Mutating a minibinder against CyaY

The target is the iron donor protein CyaY from Pajaroellobacter abortibovis.

Target sequence: MGRDMESIIYDRRVEDVFRRLDKGLEKVDCSLVDYNREEDVVKMTFRNGKQCVLNTRRAASQIWLAARAKGWHFSYDEASGQWIDGKHGRMELFSTIASIVQEESGLVLQWGE

Starting binder: QSFEEILNKIYDAFDEIFDIIEEAEDKSPETIKKIIKKLVKLLKEAGFDNMSDEDKEYFFKRFSDRIKVFLGDEGFEEFEKLLNQ

Computed backbone of the complex, before any changes:
Amino acid sequence: MGRDMESIIYDRRVEDVFRRLDKGLEKVDCSLVDYNREEDVVKMTFRNGKQCVLNTRRAASQIWLAARAKGWHFSYDEASGQWIDGKHGRMELFSTIASIVQEESGLVLQWGE
Amino acid sequence: QSFEEILNKIYDAFDEIFDIIEEAEDKSPETIKKIIKKLVKLLKEAGFDNMSDEDKEYFFKRFSDRIKVFLGDEGFEEFEKLLNQ
């Protein structure tokens, strides 16, 4: 049995997420936010040594984010077209990352979308 | 038991343990150490000790930074010590 359409759609949506993260963070002053992506793991390291780590959980069609001893599990919401974590009051993936980055570095991210 | 099956059980262990850490009011070293022991137990039950050296290297490359976010550097050192026992 080959891969199903849900897995293919998930992979495309994750690629879009990584493209948008790269665009928003790749050229930021690395002394404020050191952005590194290898395969499906993203690590943002801040001046104070704290980290924000994102990875995929493909089997659950989720994106996992970790920062400040907290974990978000984002699922794609078909109705809004956004990645949403219901555990923390429907937090959206990109706004959550922007909030973490601003808190840890002072940088105000513009996602360009 | 395939590597993918072990990996899925590892994700389940992280989901359980990191929720416990996030919800814990007491994050004293004593409490964190108890949680680390439980994580190590779950990982060994998932089949960590049956993984090849290559698969164990992949595990640490992929998950060490995430574990440090929840446990801190000292907690990660204790975790690593216990896991390698």

All structures and outcomes here are computed, and none has been confirmed by experiment.

Q: In the binder's third helix, R66 hydrogen-bonds to target N55 and rests on W64 and A66, while V69 touches target Q51, A66 and A67. True or false: R66→F/V69→L boosts predicted affinity.

A: False; it stays about level. F66 lies across target V53, L54, N55, W64 and A66, and L69 keeps the valine's partners. Broader nonpolar contact may offset the lost hydrogen bond. The starting design remains the reference, the best candidate so far.

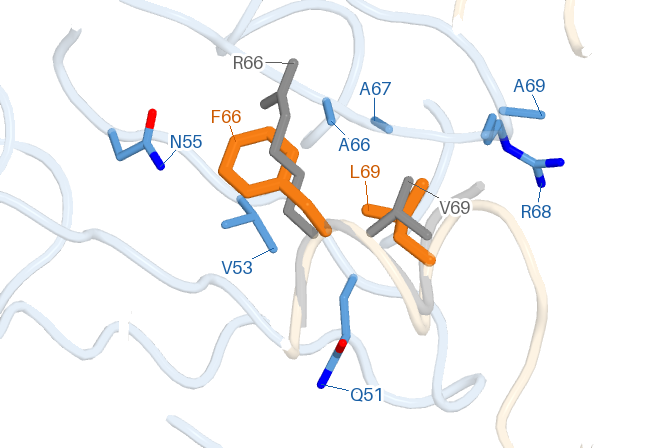
R66→F/V69→L near target Q51, V53, N55 and A66, with old side chains gray, new ones orange and target residues blue. These views use one predicted model apiece and draw its polar contacts as dashes; only those that persist from model to model count as bonds in the text.

Q: In the first helix, N8 only grazes target R57 and A59, and D19 forms a salt bridge with target K87. Does N8→E/D19→S strengthen the modelled hold?

A: Yes, it does. E8 forms a salt bridge with R57, S19 hydrogen-bonds to K87, and binder D15 now touches target H73. The added negative charge beside the arginine plausibly helps, though the mutations arrive together. Both carry forward into the new reference.

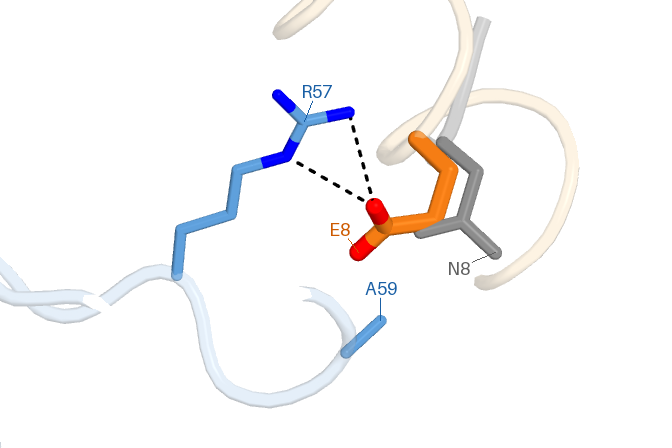
N8→E beside target R57 and A59.

Q: Binder D15, in the first helix, touches target H73, and V69 rests on target Q51, A66 and A67. Does D15→Q/V69→L reduce predicted binding?

A: Yes, sharply. Q15 hydrogen-bonds to target R57 and touches W64 and H73, and L69 trades A67 for V53. Binder R66 loses a hydrogen bond to the backbone of target W64. Since L69 was tolerated in another pairing, suspicion falls on removing the charge at 15, without proof.

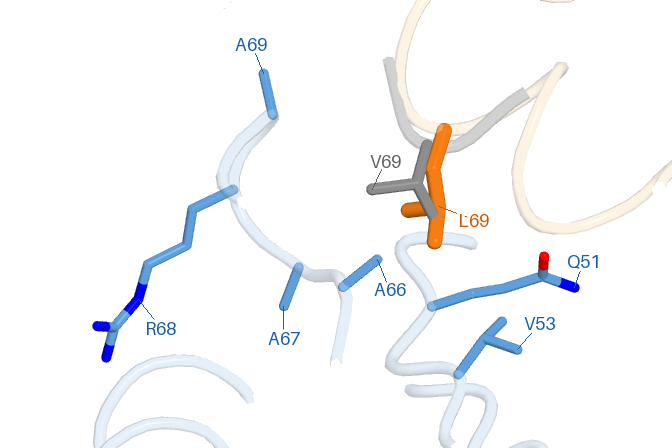
V69→L among target Q51, V53, A66 and A67.

Q: First-helix Y11 lies on target R57 and W64 and hydrogen-bonds to the T56 backbone. Binder R66 bonds to target N55 and the W64 backbone, and rests on W64 and A66. Does Y11→F/R66→K help or harm modelled binding?

A: It harms it. F11 keeps the packing but has no hydroxyl for T56. K66 keeps N55 and A66 but leaves W64, perhaps because lysine lacks arginine's broad, flat tip. Either loss could be responsible.

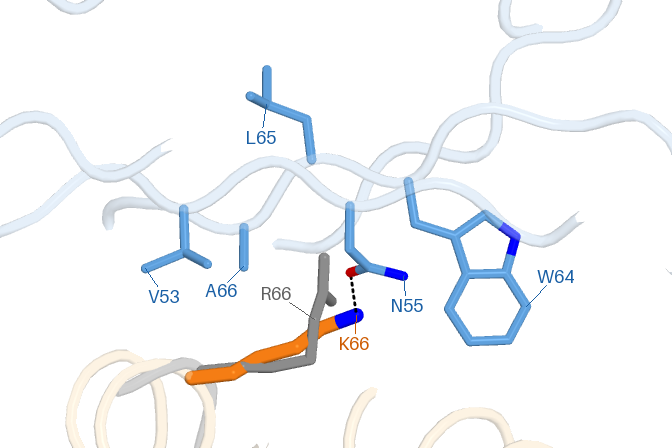
R66→K near target N55, W64 and A66.

Q: First-helix D12 forms a salt bridge with target R57, and third-helix F70 sits against target A66, A69 and K70. True or false: D12→R/F70→I raises predicted affinity.

A: False; it falls steeply, and the binder cannot be placed reliably enough to read new contacts. An arginine at 12 would likely repel R57, and a branched isoleucine may cover less surface than the ring.

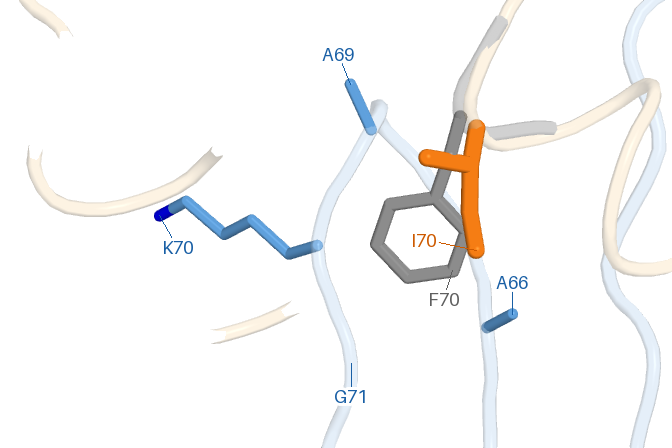
F70→I near target A66, A69, K70 and G71.

Q: K27 sits in a binder loop and has no lasting contact with the target. Does K27→F strengthen computed binding?

A: No, it becomes much weaker. F27 makes no lasting contact either, yet binder E22 lets go of target K70 and G71, and binder R66 loses its bond to the W64 backbone. Replacing a charged loop residue with a hydrophobic ring may disturb the binder's shape or placement, but the contacts do not show how.

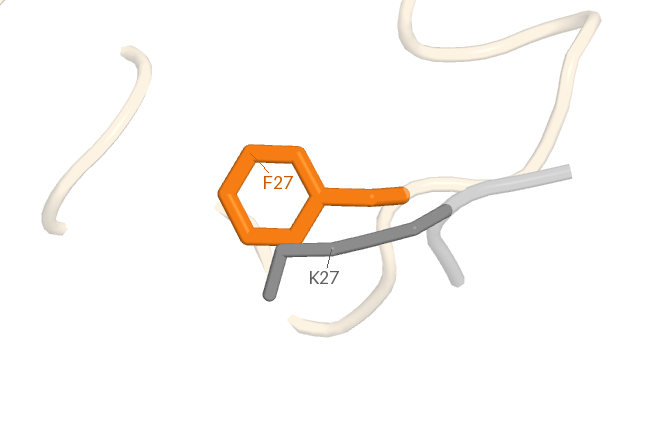
K27→F, with no target residue near enough to draw.

Q: Binder E8 forms a salt bridge with target R57. Does E8→K reduce predicted binding?

A: Yes, greatly. K8 finds no stable partner. Binder Y11 and R66 lose their bonds to the target backbone, and D15 leaves target H73. This mutation stands alone, so the cost belongs to position 8, most likely because attraction to R57 turns into repulsion.

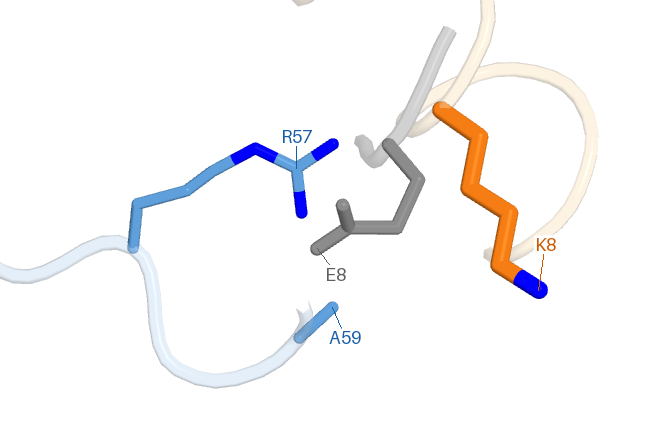
E8→K beside target R57 and A59.

Q: Binder E8 and D12, one helical turn apart, both form salt bridges with target R57. Tell me plainly whether E8→D/D12→N helps or harms modelled binding.

A: It harms it. D8 keeps its salt bridge, while the neutral N12 offers only a hydrogen bond. R57 seems to favor acids at both positions, though the shorter reach of D8 may also count.

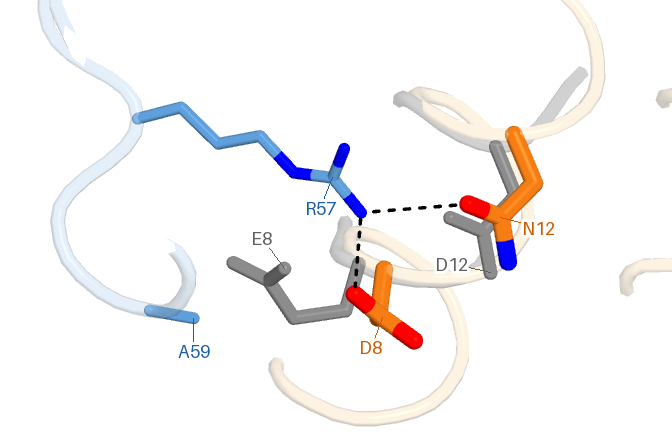
E8→D/D12→N beside target R57 and A59.

Q: Binder Y11 touches target T56, R57 and W64, and V69 touches target Q51, A66 and A67. True or false: Y11→S/V69→M boosts predicted affinity.

A: False; it drops a long way, and no dependable binding arrangement emerges. Serine gives up the ring's nonpolar surface, and methionine may be too long for the valine's place. Their effects cannot be separated.

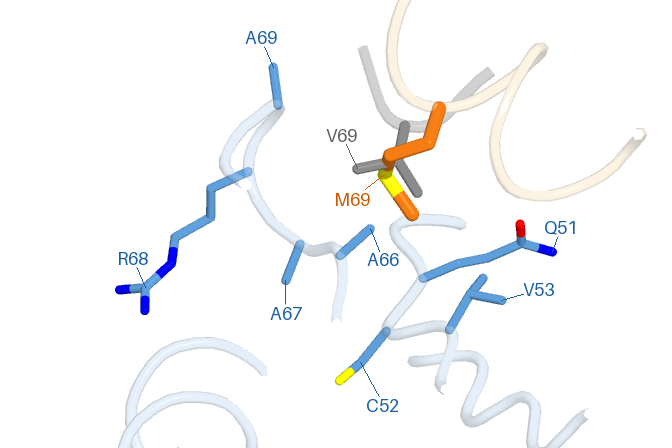
V69→M among target Q51, V53, A66 and A67.

Q: First-helix E22 rests on target K70 and hydrogen-bonds to H88 and the G71 backbone. Binder Y11 contacts target T56, R57 and W64. Does Y11→H/E22→D strengthen the modelled hold?

A: No, it weakens it greatly. H11 touches only R57, D22 keeps only H88, and binder R66 loses its bond to the W64 backbone. Aspartate has glutamate's charge but is one carbon shorter, so it probably cannot span the same partners. The more polar ring at 11 may add to the loss.

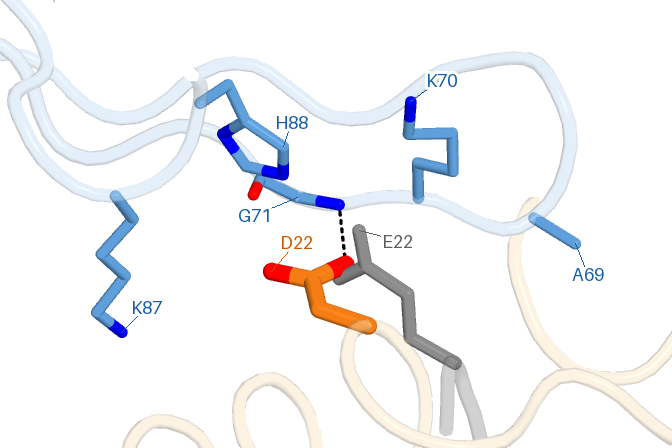
E22→D near target K70, G71, K87 and H88.

Q: Third-helix D65 forms a salt bridge with target K43 and touches Q51, and Y11 contacts target T56, R57 and W64. Does Y11→A/D65→G reduce predicted binding?

A: No, it roughly holds. A11 still touches R57 and W64, while G65 merely brushes target K43, Q51 and V53. The backbone of binder R62 gains a hydrogen bond to target N55, but binder D12 loses its salt bridge and R66 its bond to N55. One mutation may be compensating for the other. The reference is unchanged.

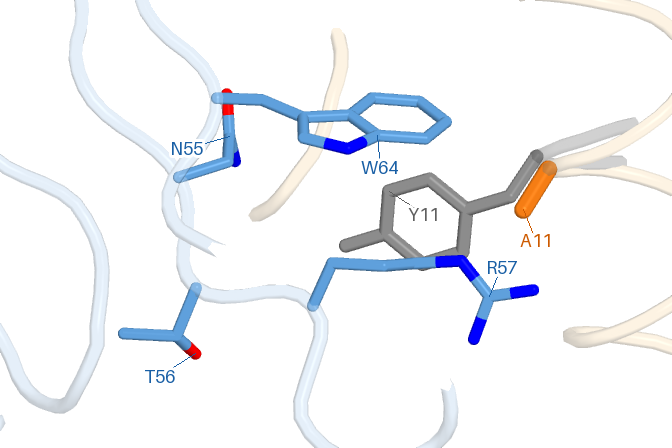
Y11→A near target N55, T56, R57 and W64.

Q: In the third helix, K61 forms a salt bridge with target E38, and R62 forms one with target D40 while touching V41. Does K61→V/R62→N help or harm computed binding?

A: It harms it. V61 hardly reaches E38, and N62 keeps only V41. This acidic edge of the target probably favors long, positively charged side chains, although the share of each position is unknown.

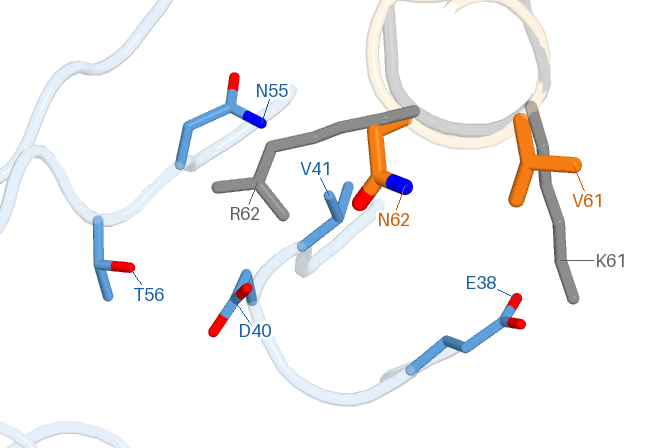
K61→V/R62→N near target E38, D40 and V41.

Q: Binder E8 pairs with target R57, and F70 lies against target A66, A69 and K70. True or false: E8→D/F70→Y boosts predicted affinity.

A: False; it goes down. D8 retains the salt bridge, and Y70 keeps the packing while adding hydrogen bonds to the backbone of target K70 and G71. These contacts do not explain the decline. The shorter acid may pair less well, or burying the hydroxyl may cost more than its bonds return.

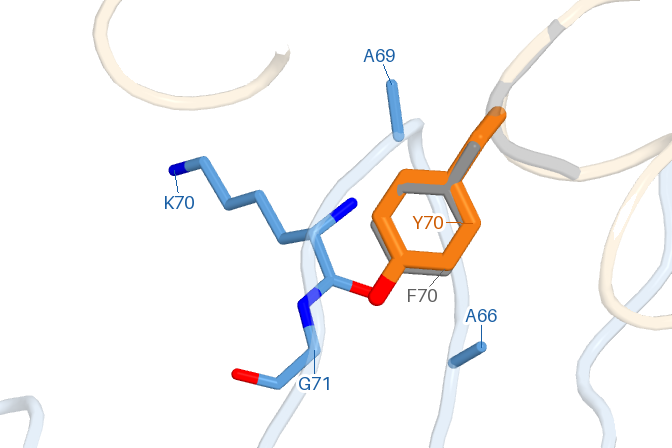
F70→Y near target A66, A69, K70 and G71.

Q: Binder E8 pairs with target R57, and E22 reaches target K70, G71 and H88. Does E8→D/E22→V strengthen modelled binding?

A: No, it becomes far weaker, and the binder's position is uncertain. Valine's side chain cannot make glutamate's hydrogen bonds. Other candidates with D8 lose less, which suggests that position 22 matters, though V22 is not tested alone.

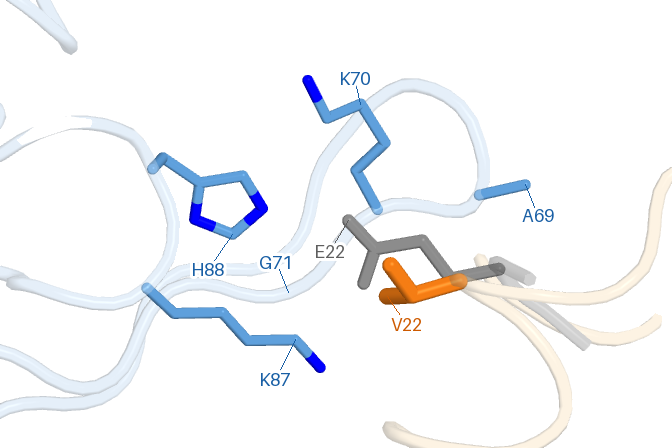
E22→V near target K70, G71, K87 and H88.

Q: Binder Y11 contacts target T56, R57 and W64, and R62 pairs with target D40 and touches V41. Does Y11→M/R62→N reduce predicted binding?

A: Yes, it does. M11 packs against R57 and W64 without bonding to T56, and N62 loses the salt bridge. New contacts with target N55, and a hydrogen bond from binder Y58 to D40, apparently do not make up for this. Both candidates with N62 decline, consistent with D40 favoring a positive partner.

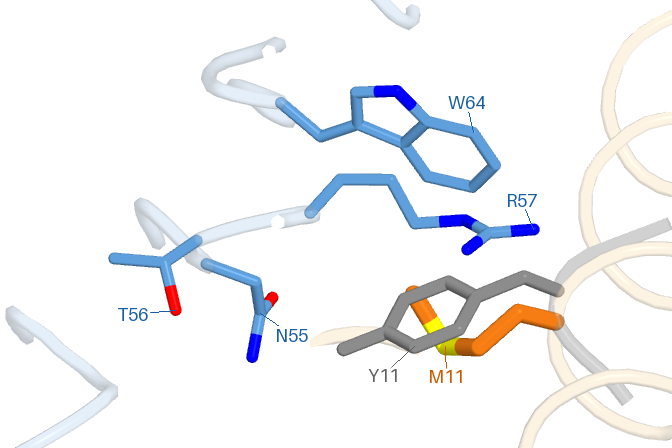
Y11→M near target N55, T56, R57 and W64.

Q: Neither E23 in the first helix nor Y58 in the third touches the target consistently. Tell me plainly whether E23→D/Y58→R helps or harms modelled binding.

A: It helps. Neither new residue makes a lasting contact, but the backbone of binder R62 gains a hydrogen bond to target N55. R58 might add longer-range attraction to the target's acidic edge, though the contacts leave the gain largely unexplained. Both mutations join the reference.

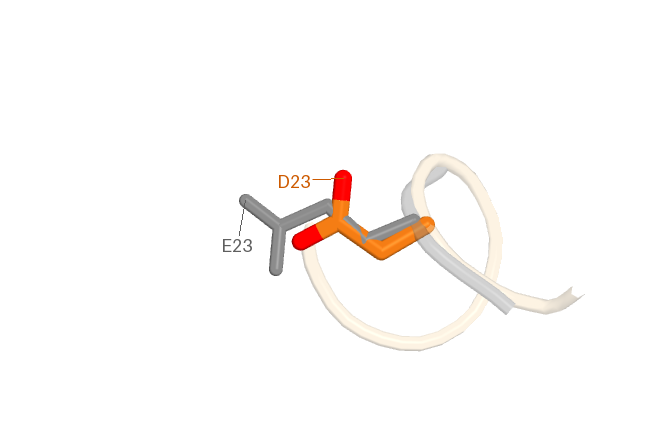
E23→D, with no target residue near enough to draw.

Q: Binder D65 forms a salt bridge with target K43 and rests against Q51. True or false: D65→G boosts predicted affinity.

A: True, it goes up. G65 only skims target K43, Q51 and V53, while binder F63 now rests on target N55 and E8 packs against R57. Removing the side chain may let the helix settle against the target's strands, outweighing the salt bridge. The gain also hints that G65 masked a cost of A11 earlier. G65 joins the reference.

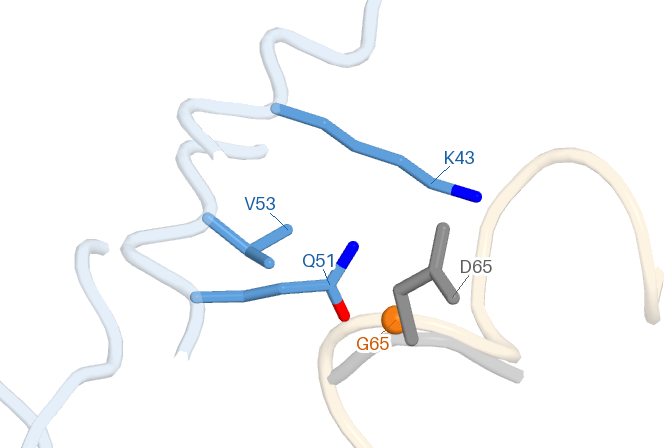
D65→G near target K43, Q51 and V53.

Q: In this updated reference, loop residue K27 still has no lasting target contact. Does K27→F strengthen the predicted hold?

A: No, it again weakens it greatly. F27 stays clear of the target, binder E22 again loses target K70 and G71, and E8 stops packing against R57. The repeat suggests that this loop indirectly supports the first helix's placement.

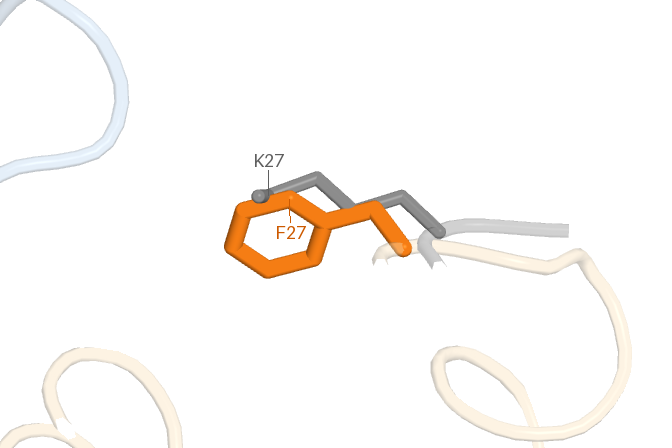
K27→F in the updated reference, with no target residue near enough to draw.

The best design carries N8→E/D19→S/E23→D/Y58→R/D65→G. It is predicted to bind far better than the start, with a confidently modelled interface.

Final binder: QSFEEILEKIYDAFDEIFSIIEDAEDKSPETIKKIIKKLVKLLKEAGFDNMSDEDKERFFKRFSGRIKVFLGDEGFEEFEKLLNQ

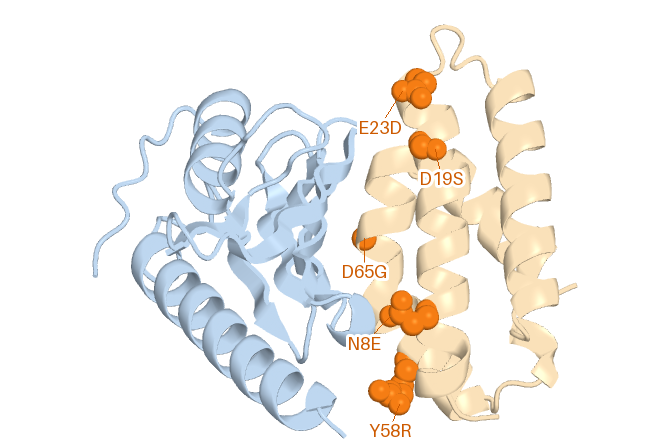
The final complex, with the target pale blue, the binder pale orange and side chains that differ from the start as orange spheres.

Q: What does this target want from a binder?

A: On the binder's first helix, the predictions favor acids facing target R57, with glutamate at 8 and aspartate at 12. They favor aspartate at 15 beside target W64, and a full-length glutamate at 22 to reach target K70, G71, K87 and H88. Tyrosine at 11 packs on R57 and W64 and bonds to the T56 backbone, although alanine is tolerated alongside G65.

On the third helix, they favor positive side chains at 61 and 62 for target E38 and D40, and glycine over aspartate at 65. Position 66 appears to suit a broad, flat group against target N55 and W64, with arginine retained and phenylalanine tolerated. Binder F63, V69 and F70 supply nonpolar packing.

The clearest things to avoid are lysine at 8 and phenylalanine at 27, each predicted to be very costly alone. Paired mutations also argue, less firmly, against removing the charge at 12, 15, 61 or 62 and against shortening E22. Extra hydrogen bonds do not guarantee better predicted binding, and residues away from the interface can still matter.